Designing a minibinder against a CYTH domain-containing protein

The target was a CYTH domain-containing protein from Bacteroidota.

Target sequence: MKISPNRTIAEIQEEFHAIFPGLKIAFYKKGHLDHQGSPRKLTYEVSLPLAKINPELQAGDVELRPTKTVADFEAEMESRFGLHVQIFRRSNDLWLQTTITDDWTLEVQNRKGLHSIQA

Starting binder sequence: MEEKIRKGDRKELLIYAEVLSSYTANEPEDFKKMSNKELIDKIIYIFKSLAESNGSYEYYEKEILEDAKELQ

Co-folded model of the target and the binder:
């Protein structure tokens, strides 16, 4: 998955979801996300280019290996690109935050999300 | 947690609904158009789904109550 300054949040979200249909990615503003002052998402308008989130963003490729954990992926997005992201997993009609299970791999998370709708 | 939600007044239920929806990436809903019964059912559904999906009722009960206090 290519990260570059001229790509939009929406383009990254669509590519990620196409690779992992059981998952969604959301982008958050830098700072504390421990819900101080508002439990609502501190998110960006998805039409914004990534350069608007981080003007110093350097282009690079992120490997979406099935064995990469959610925690490793989220840490890579922050350390390499300064992007604060969260992964959500499908559960029936919900897209739920993956906090306690972020040591699971992207493959396992995606499979669990897809299986939630098979019943 | 379910007993606390079921006993909540409308103000508390609106706060819980906002808190629980923040753990989702679903489209926002207008909770003010929902009845108390609808709010209770939605809050419990999201809470149970979240706790079961991530394997901990205690963790999410604690986090949700803390978030709710910040909104009051």
């Amino acid at each position: 998955m290519k990260i570059s300054p001229n790509r939009t949040i929406a383009e990254i979200q669509e590519e990620f979801h196409a690779i992992f249909p059981g998952l969604k990615i959301a982008f958050y503003k830098k700072g504390h996300l421990d819900h101080q002052g508002s439990p609502r998402k501190l998110t960006y308008e998805v039409s914004l280019p990534l350069a608007k989130i981080n003007p110093e963003l350097q282009a690079g490729d992120v490997e979406l290996r099935p064995t990469k954990t959610v925690a490793d992926f989220e840490a890579e997005m922050e350390s390499r690109f300064g992007l604060h992201v969260q992964i959500f997993r499908r559960s029936n009609d919900l897209w739920l935050q993956t906090t306690i299970t972020d040591d699971w791999t992207l493959e396992v998370q995606n499979r669990k999300g897809l299986h939630s709708i098979q019943a | 947690m379910e007993e606390k939600i079921r006993k909540g007044d409308r103000k508390e239920l609106l706060i819980y609904a906002e808190v629980l929806s923040s753990y989702t990436a679903n489209e926002p809903e207008d909770f003010k158009k929902m009845s108390n019964k609808e709010l209770i059912d939605k809050i419990i559904y999201i809470f149970k789904s979240l706790a079961e999906s991530n394997g901990s009722y205690e963790y999410y009960e604690k986090e949700i109550l803390e978030d709710a206090k910040e909104l009051q």

All structures and outcomes described here were computed predictions, not measurements.

The first mutant, L50→V with E70→A, was predicted to bind the target better than the starting design. In binder helix 3, the smaller V50 still packed against target L96. In helix 4, E70 had only grazed target H35, Q36 and G37, whereas A70 rested on H35. Binder N54 also gained hydrogen bonds to the backbone of target T99 and I100, and binder P28 met target R40. Neither substitution could be credited alone, and both were carried forward as the current lead.

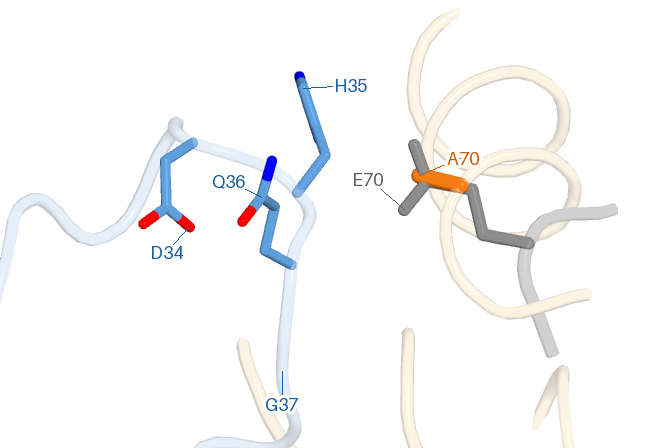
E70→A beside target H35, Q36 and G37, with the old side chain in gray, the new one in orange and target residues in blue. In every panel, a dashed line is a polar contact in that particular model; a bond that most other predictions lack is treated as absent in the text.

With the current lead as the baseline, N54→Q raised predicted affinity. In binder helix 3, N54 had hydrogen-bonded to target T101 and the backbone of Q97, T99 and I100, and had packed against I100. Q54 kept these contacts, added a bond to the T101 backbone, and packed against T98 and T101. Its extra methylene probably let the amide settle further into this target loop. Binder E18 lost its salt bridge to target R40, and binder P28 its packing there, but this mutant became the current lead.

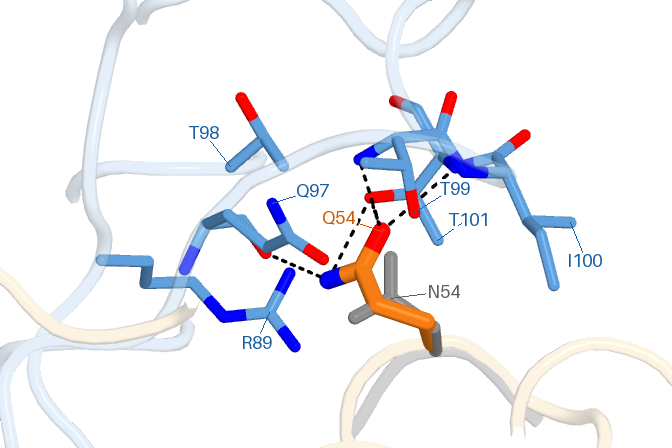
N54→Q with target R89 and the stretch from Q97 to T101.

S21→W and L71→T, applied together, yielded a far looser binder in the prediction. In binder helix 2, W21 kept the backbone hydrogen bond to target R40, lost the one made by the serine hydroxyl, and packed against target L94. In helix 4, T71 gave up the leucine's faint contact with target H35 and Q36. Binder Y23 also lost its backbone pairing with target Q97. Either substitution could have been responsible, and neither was kept.

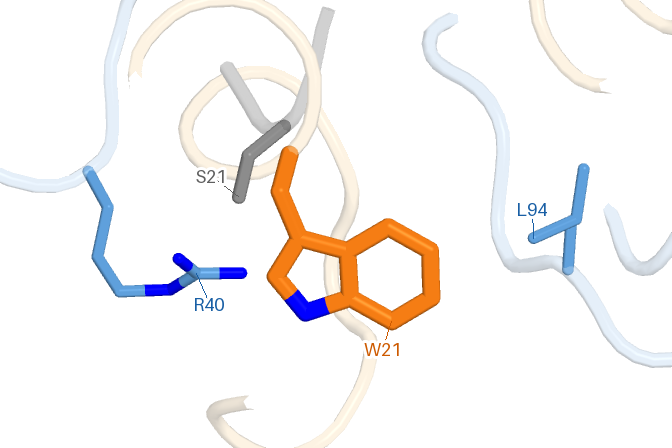
S21→W with target R40 and L94.

The mutant combining Y23→I and L71→Q was predicted to bind far worse than the current lead and was dropped. In binder helix 2, I23 preserved the tyrosine's backbone pairing and packing with target Q97, while Q71 had no stable target contact. Binder Q54 lost its packing on target T98 and its bonds to the T99 and I100 backbone, suggesting an indirect weakening of the grip on that loop.

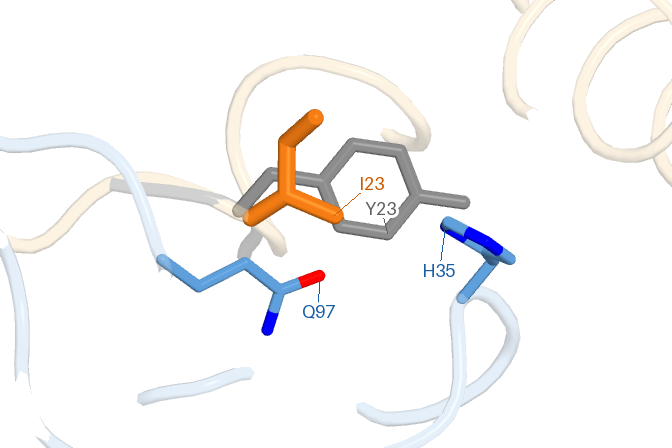
Y23→I with target H35 and Q97.

Relative to the current lead, L71→V alone sharply lowered predicted affinity. The binder's slight contact with target H35 and Q36 disappeared, as did the packing of binder Q54 on target T101 and the hydrogen bond from binder Y60 to target Q97. The direct contact seemed too small to explain such a loss, so leucine may have helped hold the binder's helices in place. L71 was retained.

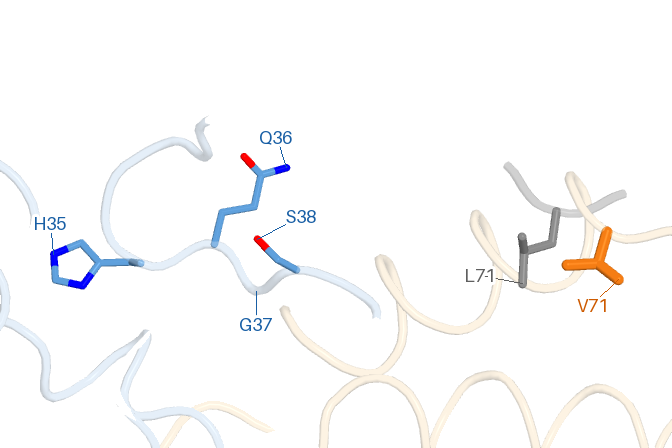
L71→V near target H35, Q36, G37 and S38.

Applied to the current lead, N26→I yielded a much weaker predicted binder and was discarded. N26, in the loop between binder helices 2 and 3, had hydrogen-bonded to the backbone of target D93 and W95, packed against L94, and bonded through its own backbone to target R40. The mutant could not be placed reliably on the target. A likely cause was that an isoleucine side chain cannot replace the amide's hydrogen bonds.

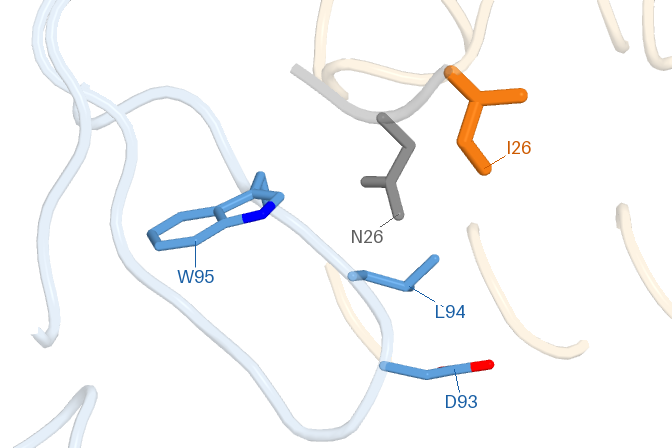
N26→I with target D93, L94 and W95.

The A70→V mutant was expected to bind about as well as the current lead. By then, A70 in binder helix 4 only brushed target Q36, and valine formed no lasting contact. The position apparently lay too far out for added hydrophobic bulk to matter, and alanine stayed.

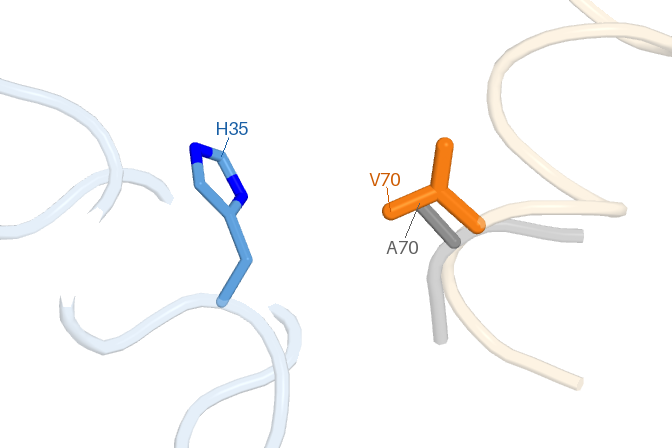
A70→V near target H35.

Against the current lead, S53→A greatly reduced computed affinity. S53 in binder helix 3 had hydrogen-bonded to target R89 through both its backbone and its side chain, and alanine kept only the backbone bond. With no other contact changing, the bond between hydroxyl and arginine was the likely source of the difference. Serine was kept.

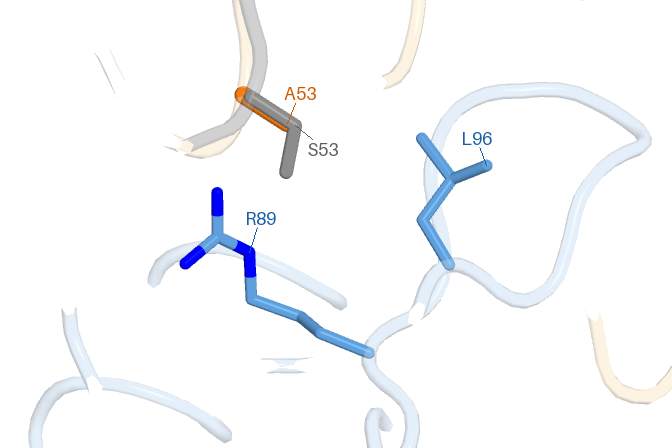
S53→A with target R89 and L96.

Introducing A25→P and N26→L gave a binder predicted to be far looser, and both were rejected. In the binder loop, A25 had packed against target F88 and paired backbone to backbone with target W95. No dependable binding pose emerged for the mutant. Proline lacks a backbone NH and leucine lacks the asparagine's amide, so either could have disrupted the loop's hydrogen bonds to the target strand.

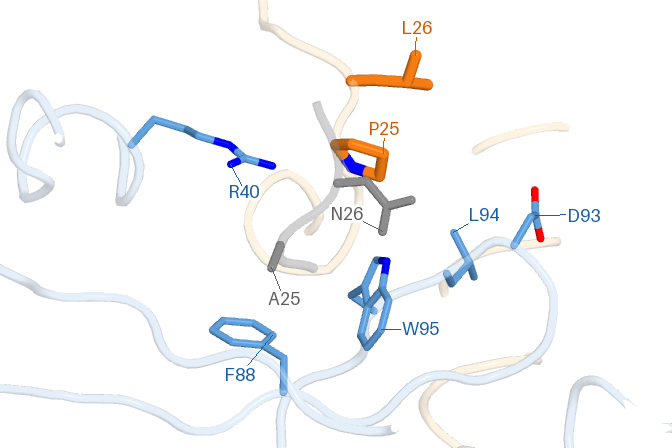
A25→P and N26→L, laid onto the earlier design's pose, with target R40, F88, D93, L94 and W95.

The A25→V mutant bound worse than the current lead in the prediction. Valine kept the backbone pairing with target W95 and the packing on F88, and added packing against target K24 and W95, but binder I46 lost contact with target L94. The branched side chain may have crowded the loop against the strand and disturbed the neighbouring fit. Alanine remained.

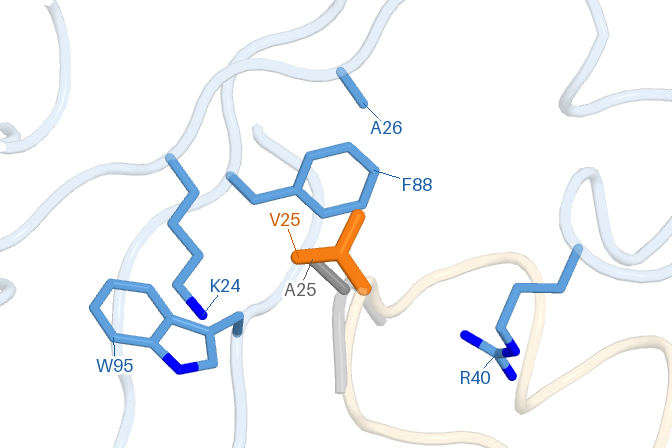
A25→V with target K24, F88 and W95.

With the current lead as the baseline, Q54→A plus D67→H lowered predicted affinity steeply. Binder A54 lost the glutamine's whole network with target Q97 through T101 and merely skimmed H35 and T99. Binder V50 also came away from target L96. Position 67 in binder helix 4 had no persistent target contact before or after, so the missing glutamine was the likelier cause, though it was not tested alone. Neither substitution was kept.

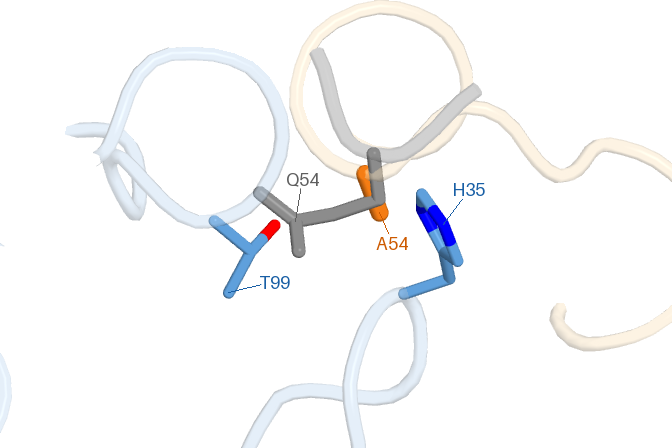
Q54→A with target H35 and T99, the old binder laid onto the new pose.

V50→S and Y59→L together yielded a much looser modelled binder and were set aside. In binder helix 3, the small, polar S50 hardly reached target L96, where valine had offered a hydrophobic partner. In helix 4, L59 packed against target I100 as the tyrosine had, but neighbouring Y60 lost its hydrogen bonds to target Q97 and T99. Both substitutions may have contributed.

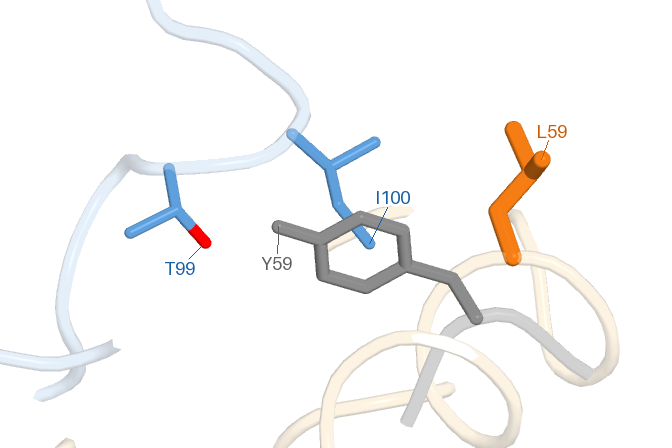
Y59→L with target T99 and I100.

The S21→E mutant was predicted to bind about as well as the current lead and was not adopted. Binder S21 had hydrogen-bonded to target R40, but glutamate made no stable contact despite its complementary charge. New packing of binder S22 on target G37 and S38, and of binder P28 on R40, may have offset the loss.

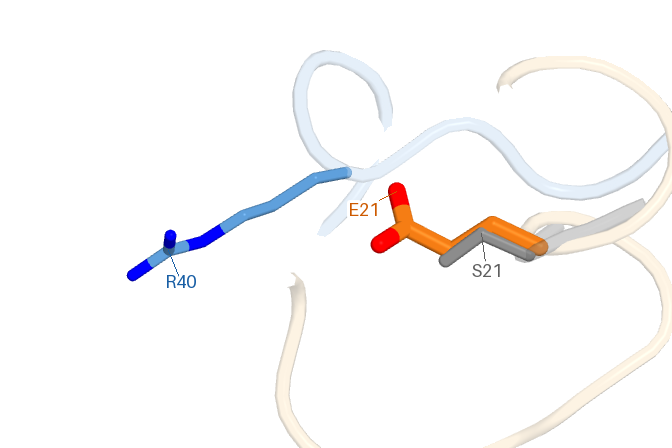
S21→E with target R40.

Compared with the current lead, N26→H lowered predicted affinity. In the binder loop, histidine still packed against target L94 and bonded to the W95 backbone, but the bonds to target D93 and R40 were gone, as was the packing of binder I46 on L94. The polar ring seemed to replace the amide only in part, consistent with a smaller penalty than isoleucine's. Asparagine stayed.

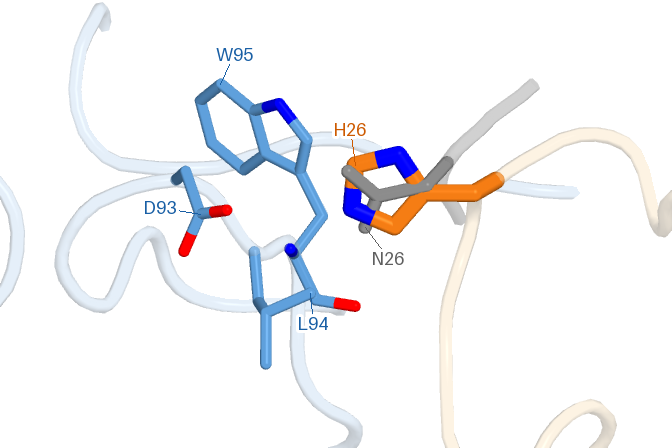
N26→H with target D93, L94 and W95.

L71→A, applied to the current lead, yielded a far weaker binder by prediction and was dropped. Alanine lost the light touch on target H35 and Q36. Further away, binder Y23 traded packing on target Q97 for G37, and binder Q54 lost its bonds to the backbone of target T99 and I100. As with valine, this suggested an indirect, structural role for L71.

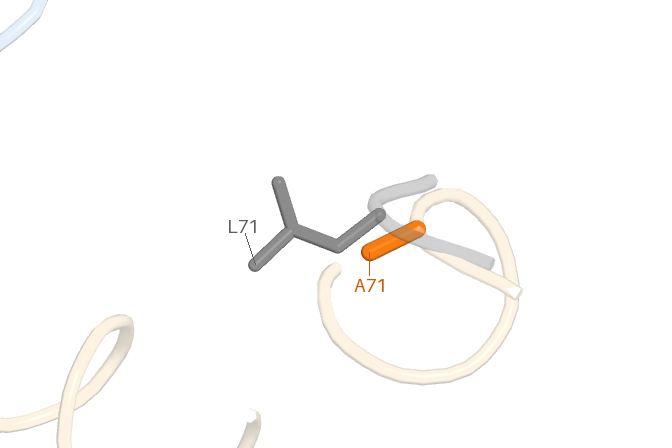
L71→A, with the old binder laid onto the new pose and no target residue near enough to draw.

The mutant carrying A25→G and L71→M was predicted to bind far worse than the current lead. Binder G25 kept the pairing with target W95 and gained a backbone bond to target K24, but without a methyl group it no longer packed against F88. Binder M71 made no sustained target contact. The effects could not be separated, and neither substitution was carried forward.

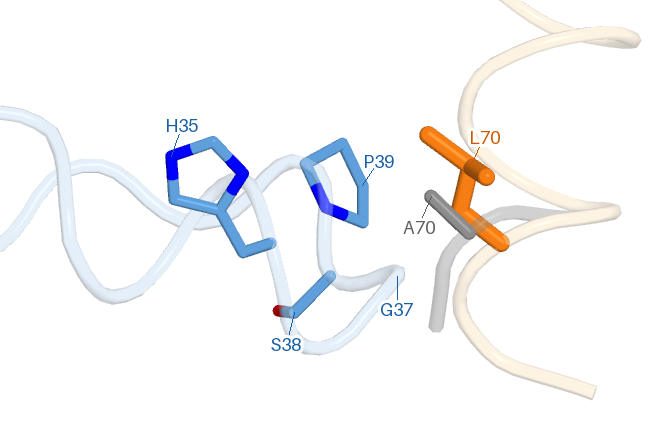
A70→L near target H35, G37, S38 and P39.



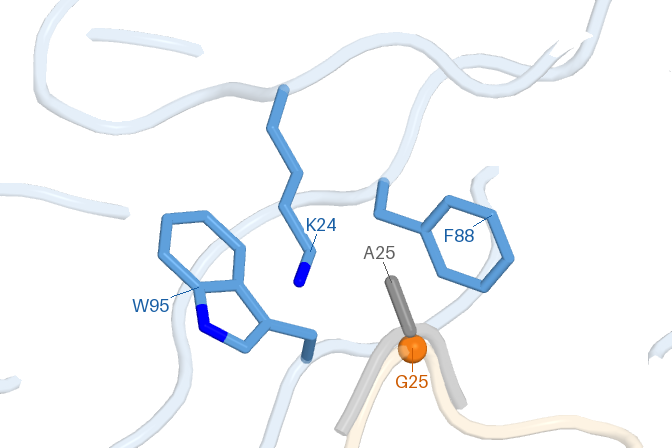
A25→G with target K24, F88 and W95.

In the mutant tested just before that pair, A70→L kept predicted affinity at the level of the current lead. Alanine's glancing contact with target Q36 became an equally slight one with G37, and binder L71 gained packing on target P39. Position 70 again appeared tolerant of larger hydrophobic side chains, and the lead was unchanged.

Next after the A25→G and L71→M pair, E18→Y yielded a far looser predicted binder and was rejected. Neither side chain at this position in binder helix 2 held a stable target contact, yet the binder shifted on the target. Binder Y23 left target Q97 for S38 and P39, binder S22 paired with the backbone of target R40, and binder V50 lost target L96. The contacts did not explain why tyrosine caused the move.

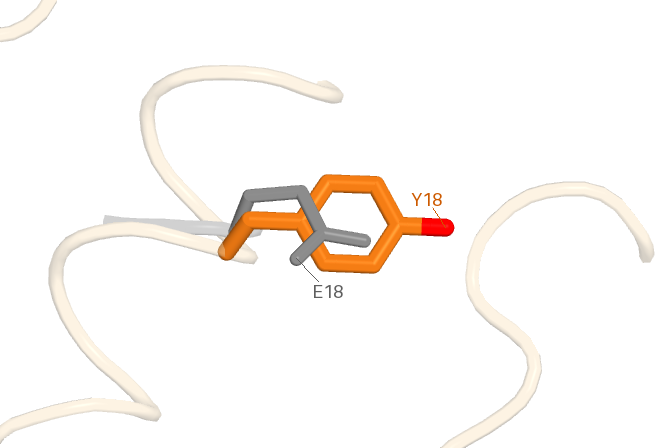
E18→Y, with the old binder laid onto the new pose and no target residue near enough to draw.

The S53→A and Y60→F mutant was predicted to bind far worse than the current lead and was not kept. Each substitution removed a hydroxyl, and the binder changed position. Binder A53 left target R89 to pack against L96 and pair with the I100 backbone. Binder F60 lost the tyrosine's bonds to target Q97 and T99 and its packing on Q97. Since S53→A was already very costly alone, the share due to Y60→F was uncertain.

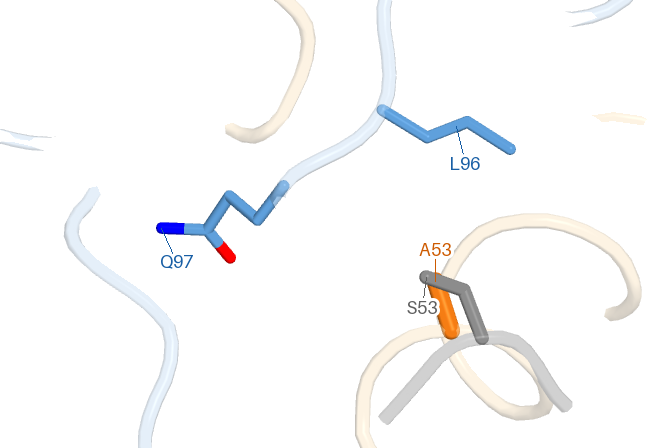
S53→A with target L96 and Q97, the old binder laid onto the new pose.

The best design overall carried L50→V, N54→Q and E70→A. It was predicted to bind far better than the starting design, and its interface was modelled with confidence.

Final binder sequence: MEEKIRKGDRKELLIYAEVLSSYTANEPEDFKKMSNKELIDKIIYIFKSVAESQGSYEYYEKEILEDAKALQ

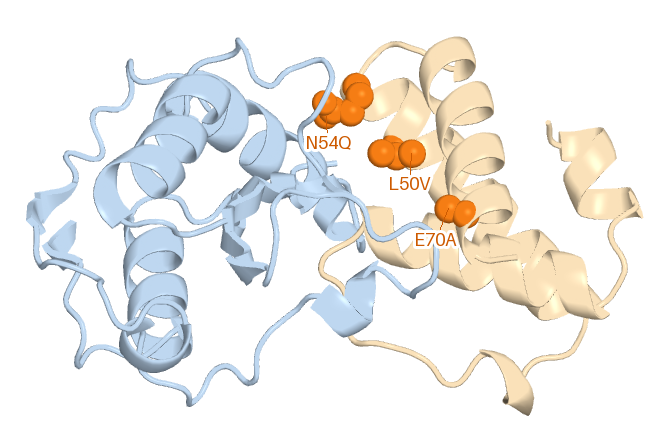
The final complex, with the target in pale blue, the binder in pale orange and side chains that differ from the start as orange spheres.

The predictions favored a binder that hydrogen-bonded along the target from D93 to T101 while covering its hydrophobic side chains. Single substitutions supported glutamine at binder position 54 for target Q97 through T101, serine at 53 for target R89, asparagine at 26 for the backbone of target D93 and W95, and a small alanine at 25 against target F88. Binder Y23 and Y60 engaged target Q97, binder Y45 and I46 covered target L94, binder V50 met target L96, and binder Y59 met target I100, although none of these was tested alone.

The predictions disfavored replacing the polar side chains at binder positions 26 and 53 with nonpolar ones, adding bulk at 25, or placing tyrosine at 18. They also favored keeping binder L71, since every mutant that replaced it fared far worse despite its slight target contact. Binder position 70 tolerated valine or leucine, and position 21 tolerated glutamate, with no predicted gain.